# Reading a minibinder's interface with a RelE/ParE family toxin

The target is a type II toxin-antitoxin system RelE/ParE family toxin from the DPANN group, or possibly one domain of it: MYSIQVEKNAEDFLKKLPKQDAEIILNKIYSIRENPFRFLRRLKGGKLWRLRIGDYRAVVDIVISMNKVIVLRIGRRKNIYD

The starting design is a minibinder of 89 residues: NFIDKVDPEKLIKVIIKIMSNHLKFDLKKYEDKLIKKIIKKAKNAKNLDEFYFIAKTVLYDFGQENGVPQADEDLDFDDTMDRLERAMQ

The predicted pose of the binder on its target:
């Protein structure tokens, strides 16, 4: 099972959201721990991955040797690709 | 070990063919080098999902190092897994 590490920028974004939205996002992020590979898609323009969470996207790195998913940034779909 | 239960070279060759078409870039020219690198990185992979993800990561990174733009969308995971599972039979 993979561990989840939420970085400061992603945490700060969550703190600005309505509690209900933040809970939905966190629940999805933690739900992928059993098999993150199924849900992560290659993010264009770099070496990172993205997770779809309704209208939100999480930008993640995955360290397979440590069984760790690092959530670097969270944003709305329309802003994450800008 | 997952890699002991499969023919990893055969599996990687299928992945290279799929990814070459996806990236519009002939990865087969570098097949021997890529097979060696993928096997080394995936030697402790627990299952096909992890093996494929490692292989895909190596191939995406290699494409970027060679100036190949990534496609607008990643491959369909379930369709690709079906193709790989058939290749393992």
């Amino acid at each position: 099972m993979y561990s989840i590490q939420v970085e400061k920028n992603a945490e700060d974004f969550l703190k600005k959201l309505p509690k209900q939205d933040a809970e939905i996002i966190l629940n999805k992020i933690y739900s992928i721990r059993e098999n993150p590979f199924r849900f992560l898609r290659r993010l264009k323009g770099g070496k990172l991955w993205r997770l779809r969470i309704g209208d939100y996207r999480a930008v993640v790195d995955i360290v397979i040797s440590m069984n760790k998913v690092i959530v670097l940034r969270i944003g709305r779909r329309k802003n994450i690709y800008d | 070990n997952f890699i002991d239960k499969v023919d990893p070279e055969k599996l990687i060759k299928v992945i290279i063919k799929i990814m070459s078409n996806h990236l519009k870039f002939d990865l087969k020219k570098y097949e021997d080098k890529l097979i060696k690198k993928i096997i080394k990185k995936a030697k402790n992979a627990k299952n096909l999902d992890e093996f494929y993800f490692i292989a895909k990561t190596v191939l995406y990174d290699f494409g970027q190092e060679n100036g190949v733009p990534q496609a607008d969308e990643d491959l369909d995971f379930d369709d690709t897994m079906d193709r790989l599972e058939r290749a393992m039979q």

The site on the target combines hydrophobic residues, including Phe37, Trp49, Ile62 and Ile64, with a basic stretch containing Arg38, Arg41, Arg42, Lys44 and Lys47. The binder meets it with helix 3, the flanking loops and helix 4. All structures and binding effects described here come from computation, not measurement. Each mutant is compared with the parent sequence, meaning the best design up to that point.

## Helices 3 and 4 and the loop between them

What happens when the binder has glutamate in place of Lys17, serine in place of Thr57 and proline in place of Ala71?

Prediction: The mutant scores above the starting design and becomes the parent sequence. Thr57 rests against target Trp49, whereas serine only grazes that residue and target Arg42. Position 17 has no lasting target contact either way, and proline gives up alanine's faint touch on target Lys44. Hydrogen bonds from binder Gln64 to target Arg42 and from binder Gln70 to the target Gly46 backbone also disappear. These contacts do not explain the gain, and no single substitution can take the credit.

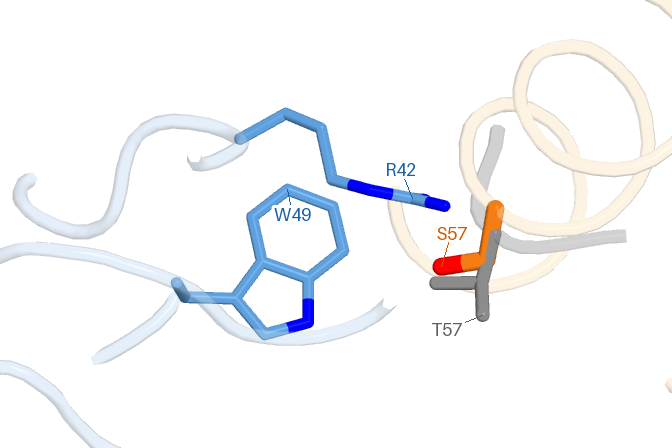
Serine in place of Thr57, with the old side chain gray, the new one orange, and target Arg42 and Trp49 blue. These views use one predicted model apiece and draw its polar contacts as dashes; some don't hold up in repeat predictions, and the text doesn't count them.

What is the effect of tyrosine in place of Phe77, in helix 4?

Prediction: This substitution is expected to enhance affinity and is carried forward. Tyrosine keeps the ring's packing against target Phe37 and Arg38. Elsewhere, binder Asp74 gains salt bridges to target Arg41 and Arg50, while binder Asp49 loses its hydrogen bond to target Asn35. A ring with a hydroxyl may suit this border between hydrophobic and polar surface.

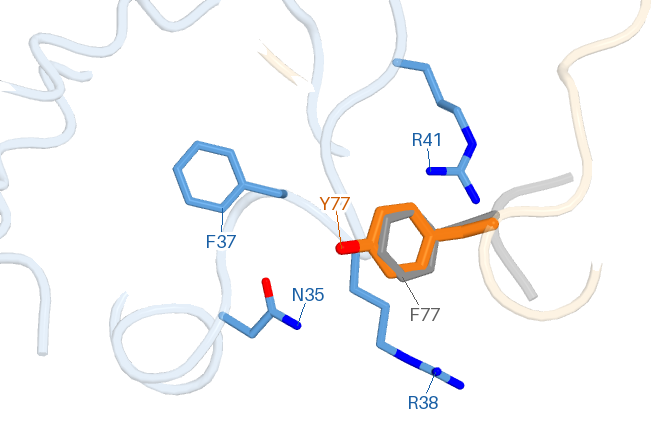
Tyrosine in place of Phe77, with target Asn35, Phe37, Arg38 and Arg41.

How does the binder fare with threonine in place of Asp74, in the loop before helix 4?

Prediction: It scores far below the parent sequence. Aspartate lies against target Arg41 and pairs with its charge and that of target Arg50. The mutant cannot be placed reliably on the target, plausibly because neutral threonine cannot form those salt bridges.

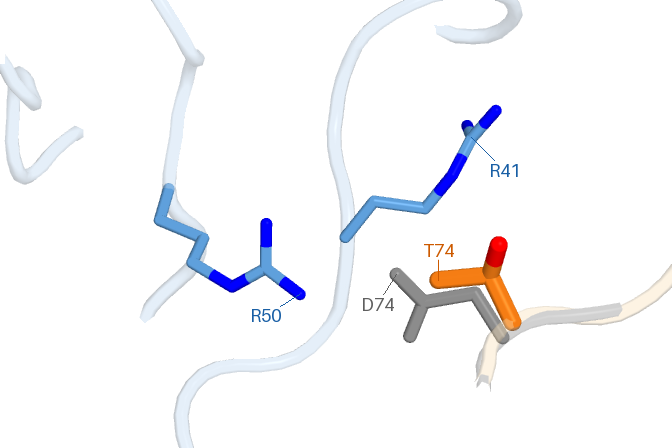
Threonine in place of Asp74, overlaid on the parent's pose, with target Arg41 and Arg50.

What follows from leucine in place of Glu50, alanine in place of Phe53 and glutamine in place of Asp61, all in helix 3?

Prediction: The combination is predicted to be strongly deleterious, and it yields no trustworthy model of the complex. In the parent, Glu50 hydrogen-bonds to target Tyr2 and lies against target Phe37 and Ile64. Phe53 nestles among target Phe37, Trp49 and Ile62, and Asp61 forms a salt bridge with target Arg42. Losing the hydrogen bond, the ring or the charge could each contribute.

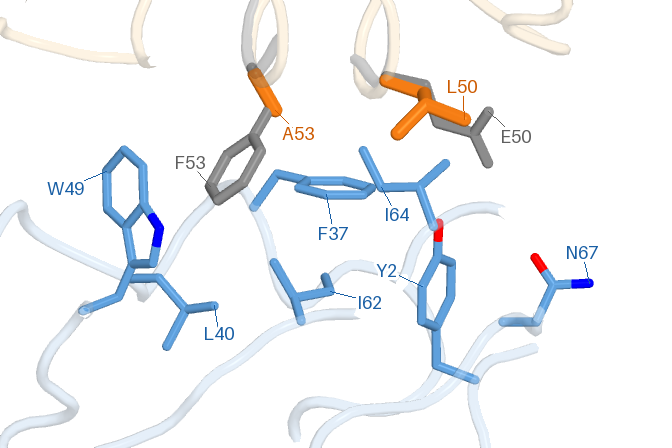
Alanine in place of Phe53 and leucine in place of Glu50, overlaid on the parent's pose, with target Tyr2, Phe37, Leu40, Trp49, Ile62, Ile64 and Asn67.

## Helix 3 and its flanking loops

What does histidine in place of Lys46 do in the loop before helix 3?

Prediction: It is expected to reduce affinity sharply. Lysine hydrogen-bonds to target Asn67, and the shorter, stiffer histidine may not reach that partner. Its own contacts are unknown, since the mutant's placement is uncertain.

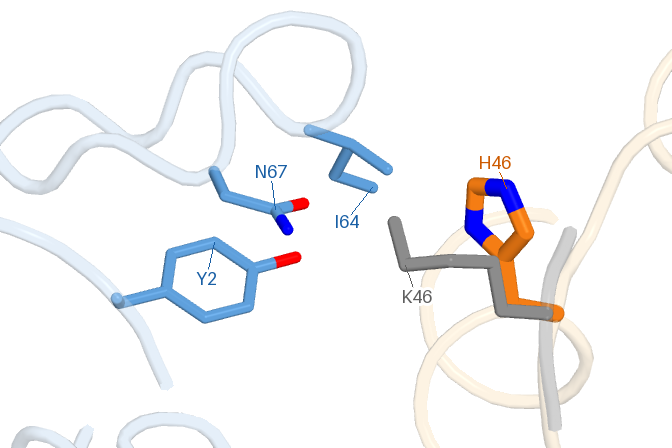
Histidine in place of Lys46, with target Tyr2, Ile64 and Asn67.

At the other end of helix 3 and in the loop beyond, what comes of glutamate in place of Gln64, glycine in place of Gln70 and isoleucine in place of Leu75?

Prediction: This mutant is a much poorer predicted binder. Position 64 trades a hydrogen bond to the target Gly46 backbone for a salt bridge with target Arg42. Gln70 in the parent bonds to the target Arg42 backbone and leans on target Arg42 and Lys44, while glycine offers only a backbone hydrogen bond to that lysine. Position 75 loses a marginal contact with target Arg41.

Binder Asp61 gains a salt bridge with target Lys47, and binder Asp72 a backbone hydrogen bond to target Arg50, but binder Asp74 loses its bridges to target Arg41 and Arg50. The new interactions may fail to offset a disturbed loop, though the substitutions cannot be judged separately.

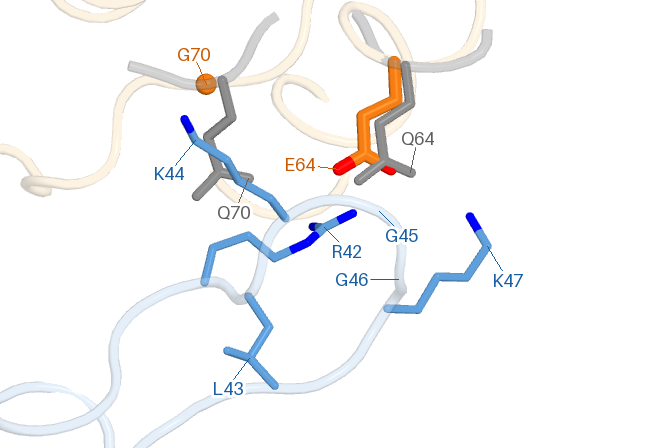
Glutamate in place of Gln64 and glycine in place of Gln70, with target residues Arg42 through Lys47.

How does glycine in place of Ile54, within helix 3, compare with the parent sequence?

Prediction: It scores far below the parent, with no dependable bound arrangement. Isoleucine makes hydrophobic contact with target Ile64. Glycine has no side chain to do so and may also destabilize the helix.

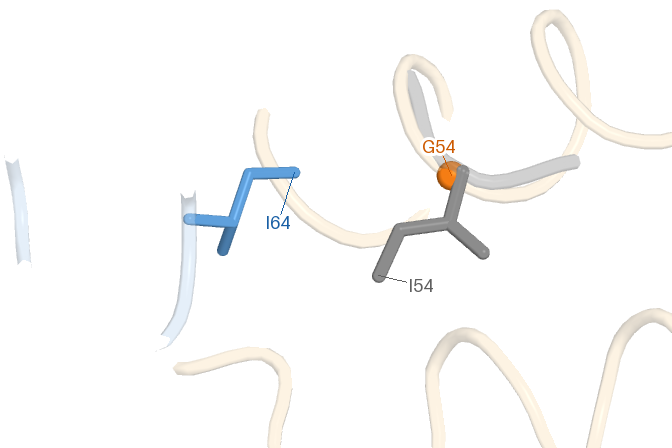
Glycine in place of Ile54, with target Ile64.

What about phenylalanine in place of Lys46?

Prediction: Binding is predicted to weaken greatly, and the mutant's position on the target is unresolved. Phenylalanine's side chain cannot reproduce lysine's hydrogen bond to target Asn67, which suggests that the polar tip matters.

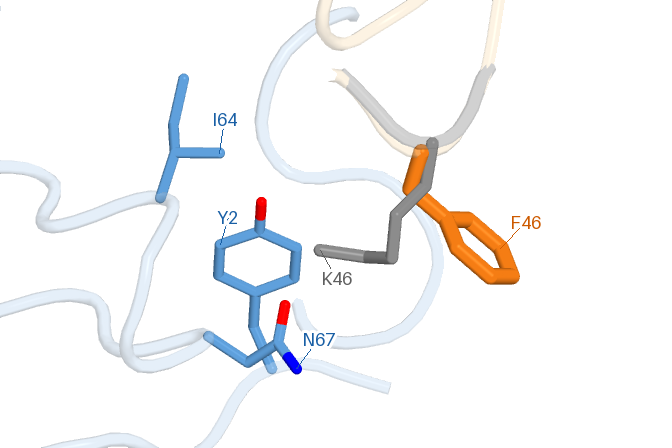
Phenylalanine in place of Lys46, overlaid on the parent's pose, with target Tyr2, Ile64 and Asn67.

What is expected of tryptophan in place of Ile54?

Prediction: A large reduction in affinity is expected. No convincing complex emerges, but the bulky ring may not fit where isoleucine meets target Ile64. Taken with glycine, this points to a need for a medium-sized side chain.

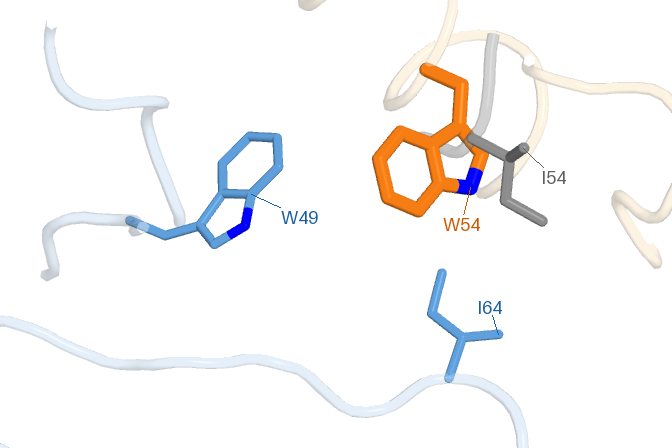
Tryptophan in place of Ile54, with target Trp49 and Ile64.

How does tyrosine in place of Gln70 affect the design?

Prediction: The substitution is predicted to be highly deleterious. From its loop, glutamine lies along target Arg42 and Lys44 and hydrogen-bonds to the arginine's backbone. A rigid ring may be unable to copy that geometry, although the modelled complex is too uncertain to show this.

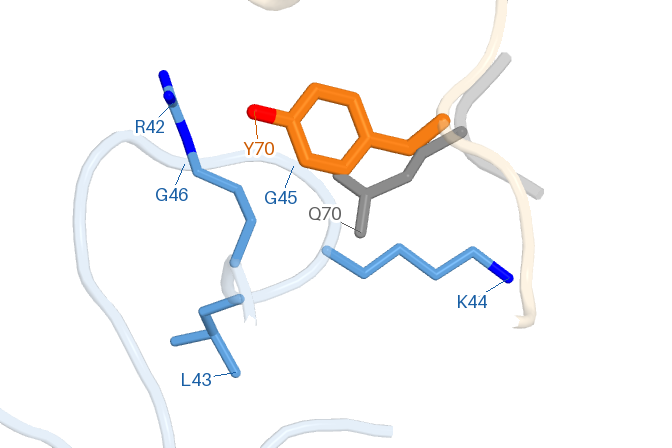
Tyrosine in place of Gln70, with target residues Arg42 through Gly46.

What results from tyrosine in place of Glu50, glutamate in place of Phe53 and glutamate in place of Asp61?

Prediction: The mutant scores far below the parent sequence and lacks a credible binding mode. Glutamate at 53 would put a charge against hydrophobic target Phe37, Trp49 and Ile62, a likely cost. The other substitutions could also upset the hydrogen bond to target Tyr2 and the salt bridge to target Arg42.

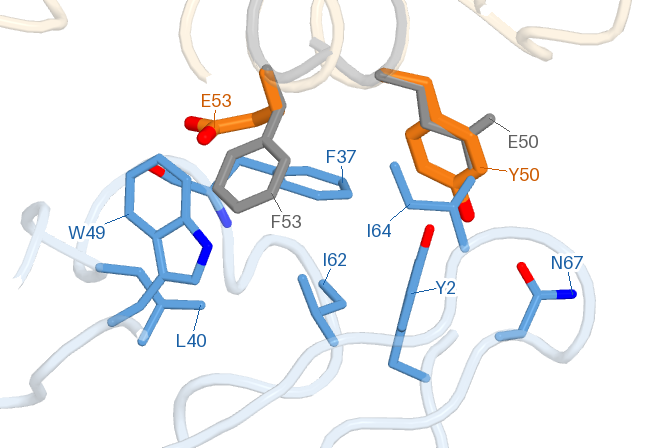
Tyrosine in place of Glu50 and glutamate in place of Phe53, overlaid on the parent's pose, with target Tyr2, Phe37, Leu40, Trp49, Ile62, Ile64 and Asn67.

How does methionine in place of Lys46 fare?

Prediction: It makes a far poorer predicted binder, whose placement is unreliable. Methionine is long and flexible like lysine but lacks the amino group that bonds to target Asn67. The histidine, phenylalanine and methionine mutants together suggest that lysine's charged, far-reaching donor is what counts.

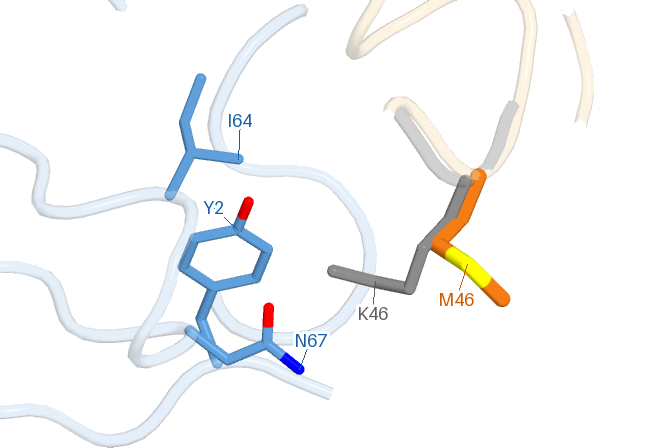
Methionine in place of Lys46, with target Tyr2, Ile64 and Asn67.

## The middle of helix 3 and the loop before helix 4

What does serine in place of Tyr52 do in helix 3?

Prediction: It is predicted to strengthen binding greatly, and the mutant becomes the parent sequence. Neither residue keeps up a contact with the target. Binder Tyr60 now settles against target Trp49 as binder Lys56 leaves it, and salt bridges are lost between binder Asp74 and target Arg41 and between binder Asp78 and target Arg38. The helix may seat differently, but the contacts offer no clear explanation.

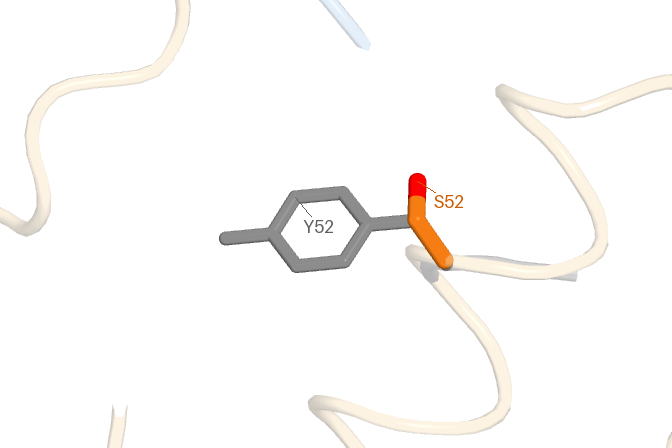
Serine in place of Tyr52, with no target residue near enough to be drawn.

Further along that helix, what is the effect of glutamate in place of Tyr60?

Prediction: This is expected to reduce affinity substantially. Tyrosine touches target Arg42 and Trp49, whereas glutamate stays against the arginine, adds a salt bridge to it and leaves the tryptophan. Binder Ser57 picks up contacts with those same residues, but binder Gln70 loses its hydrogen bond to the target Arg42 backbone. Binder Asp49 and Asp61 also lose their packing against target Phe37 and Lys47, respectively. An extra charge pair seems a poor exchange for the aromatic ring.

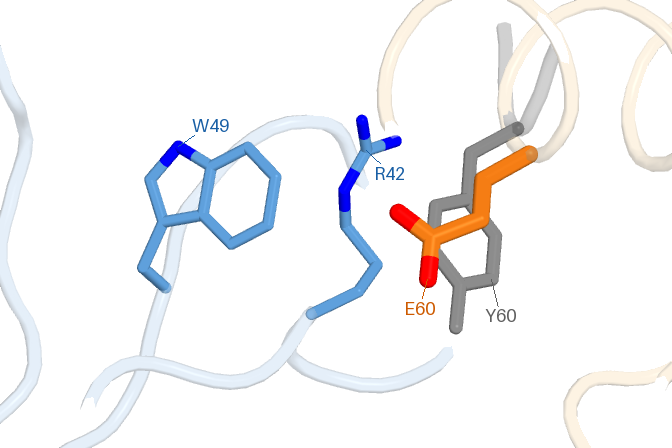
Glutamate in place of Tyr60, with target Arg42 and Trp49.

What happens with tryptophan in place of Asp74?

Prediction: Much weaker binding is predicted. Tryptophan still rests on target Arg41 but forfeits the salt bridge with target Arg50, while binder Asp78 regains its bridge to target Arg38. As with threonine, the missing negative charge is a likely cause.

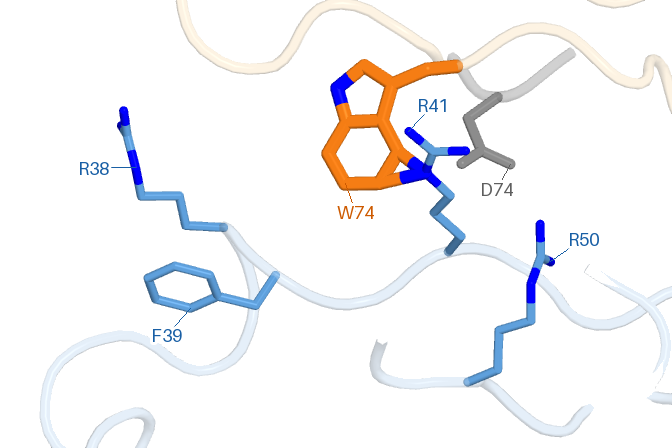
Tryptophan in place of Asp74, with target Arg38, Phe39, Arg41 and Arg50.

How does the binder respond to arginine in place of Phe53, glutamine in place of Tyr60 and arginine in place of Leu75?

Prediction: It scores far below the parent sequence, and its bound position is left in doubt. The rings that meet target Trp49 are gone, and Leu75, which only brushes target Arg41, becomes a positive residue near a basic surface. Lost packing and charge repulsion are both plausible causes.

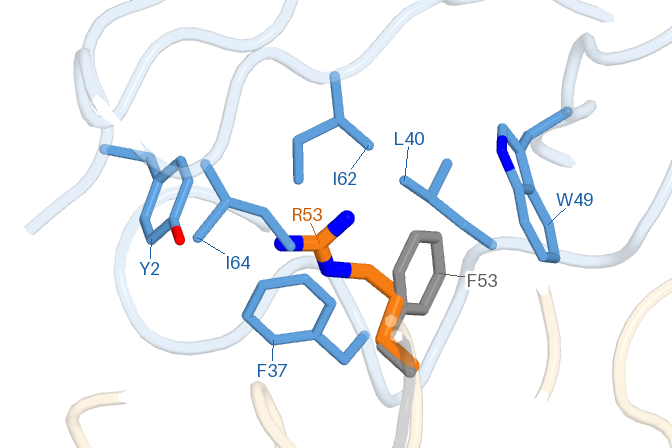
Arginine in place of Phe53, overlaid on the parent's pose, with target Tyr2, Phe37, Leu40, Trp49, Ile62 and Ile64.

## The whole interface

The best design carries glutamate in place of Lys17, serine in place of both Tyr52 and Thr57, proline in place of Ala71 and tyrosine in place of Phe77. It scores far above the starting design, and its interface is predicted with confidence.

Its sequence is: NFIDKVDPEKLIKVIIEIMSNHLKFDLKKYEDKLIKKIIKKAKNAKNLDEFSFIAKSVLYDFGQENGVPQPDEDLDYDDTMDRLERAMQ

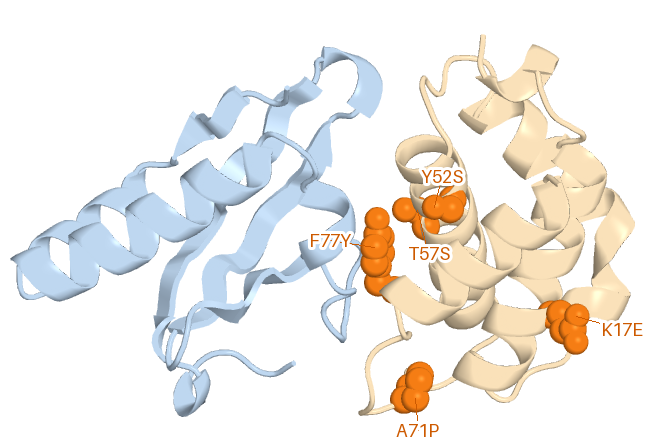
The final complex, with the target pale blue, the binder pale orange and side chains that differ from the start as orange spheres.

The predictions favor a helix that presents Phe53 to target Phe37, Trp49 and Ile62, a medium-sized hydrophobic residue such as Ile54 to target Ile64, and aromatic Tyr60 to target Arg42 and Trp49. The case for Phe53 rests on its contacts and on combined mutants, as does that for binder Glu50, Asp61 and Gln64. Around this core, the predictions favor Lys46 reaching target Asn67, flexible, polar Gln70 at the target Arg42 backbone, and acidic Asp74 facing target Arg50. They prefer serine to tyrosine at binder position 52, and tyrosine to phenylalanine at 77, where the final model adds a hydrogen bond to target Asn35.

They disfavor replacing the binder's Lys46, removing the charge at 74, putting a very small or very large residue at 54, and introducing a ring at 70. Although the site is basic, they also disfavor giving up the aromatic packing at binder position 60 for another salt bridge.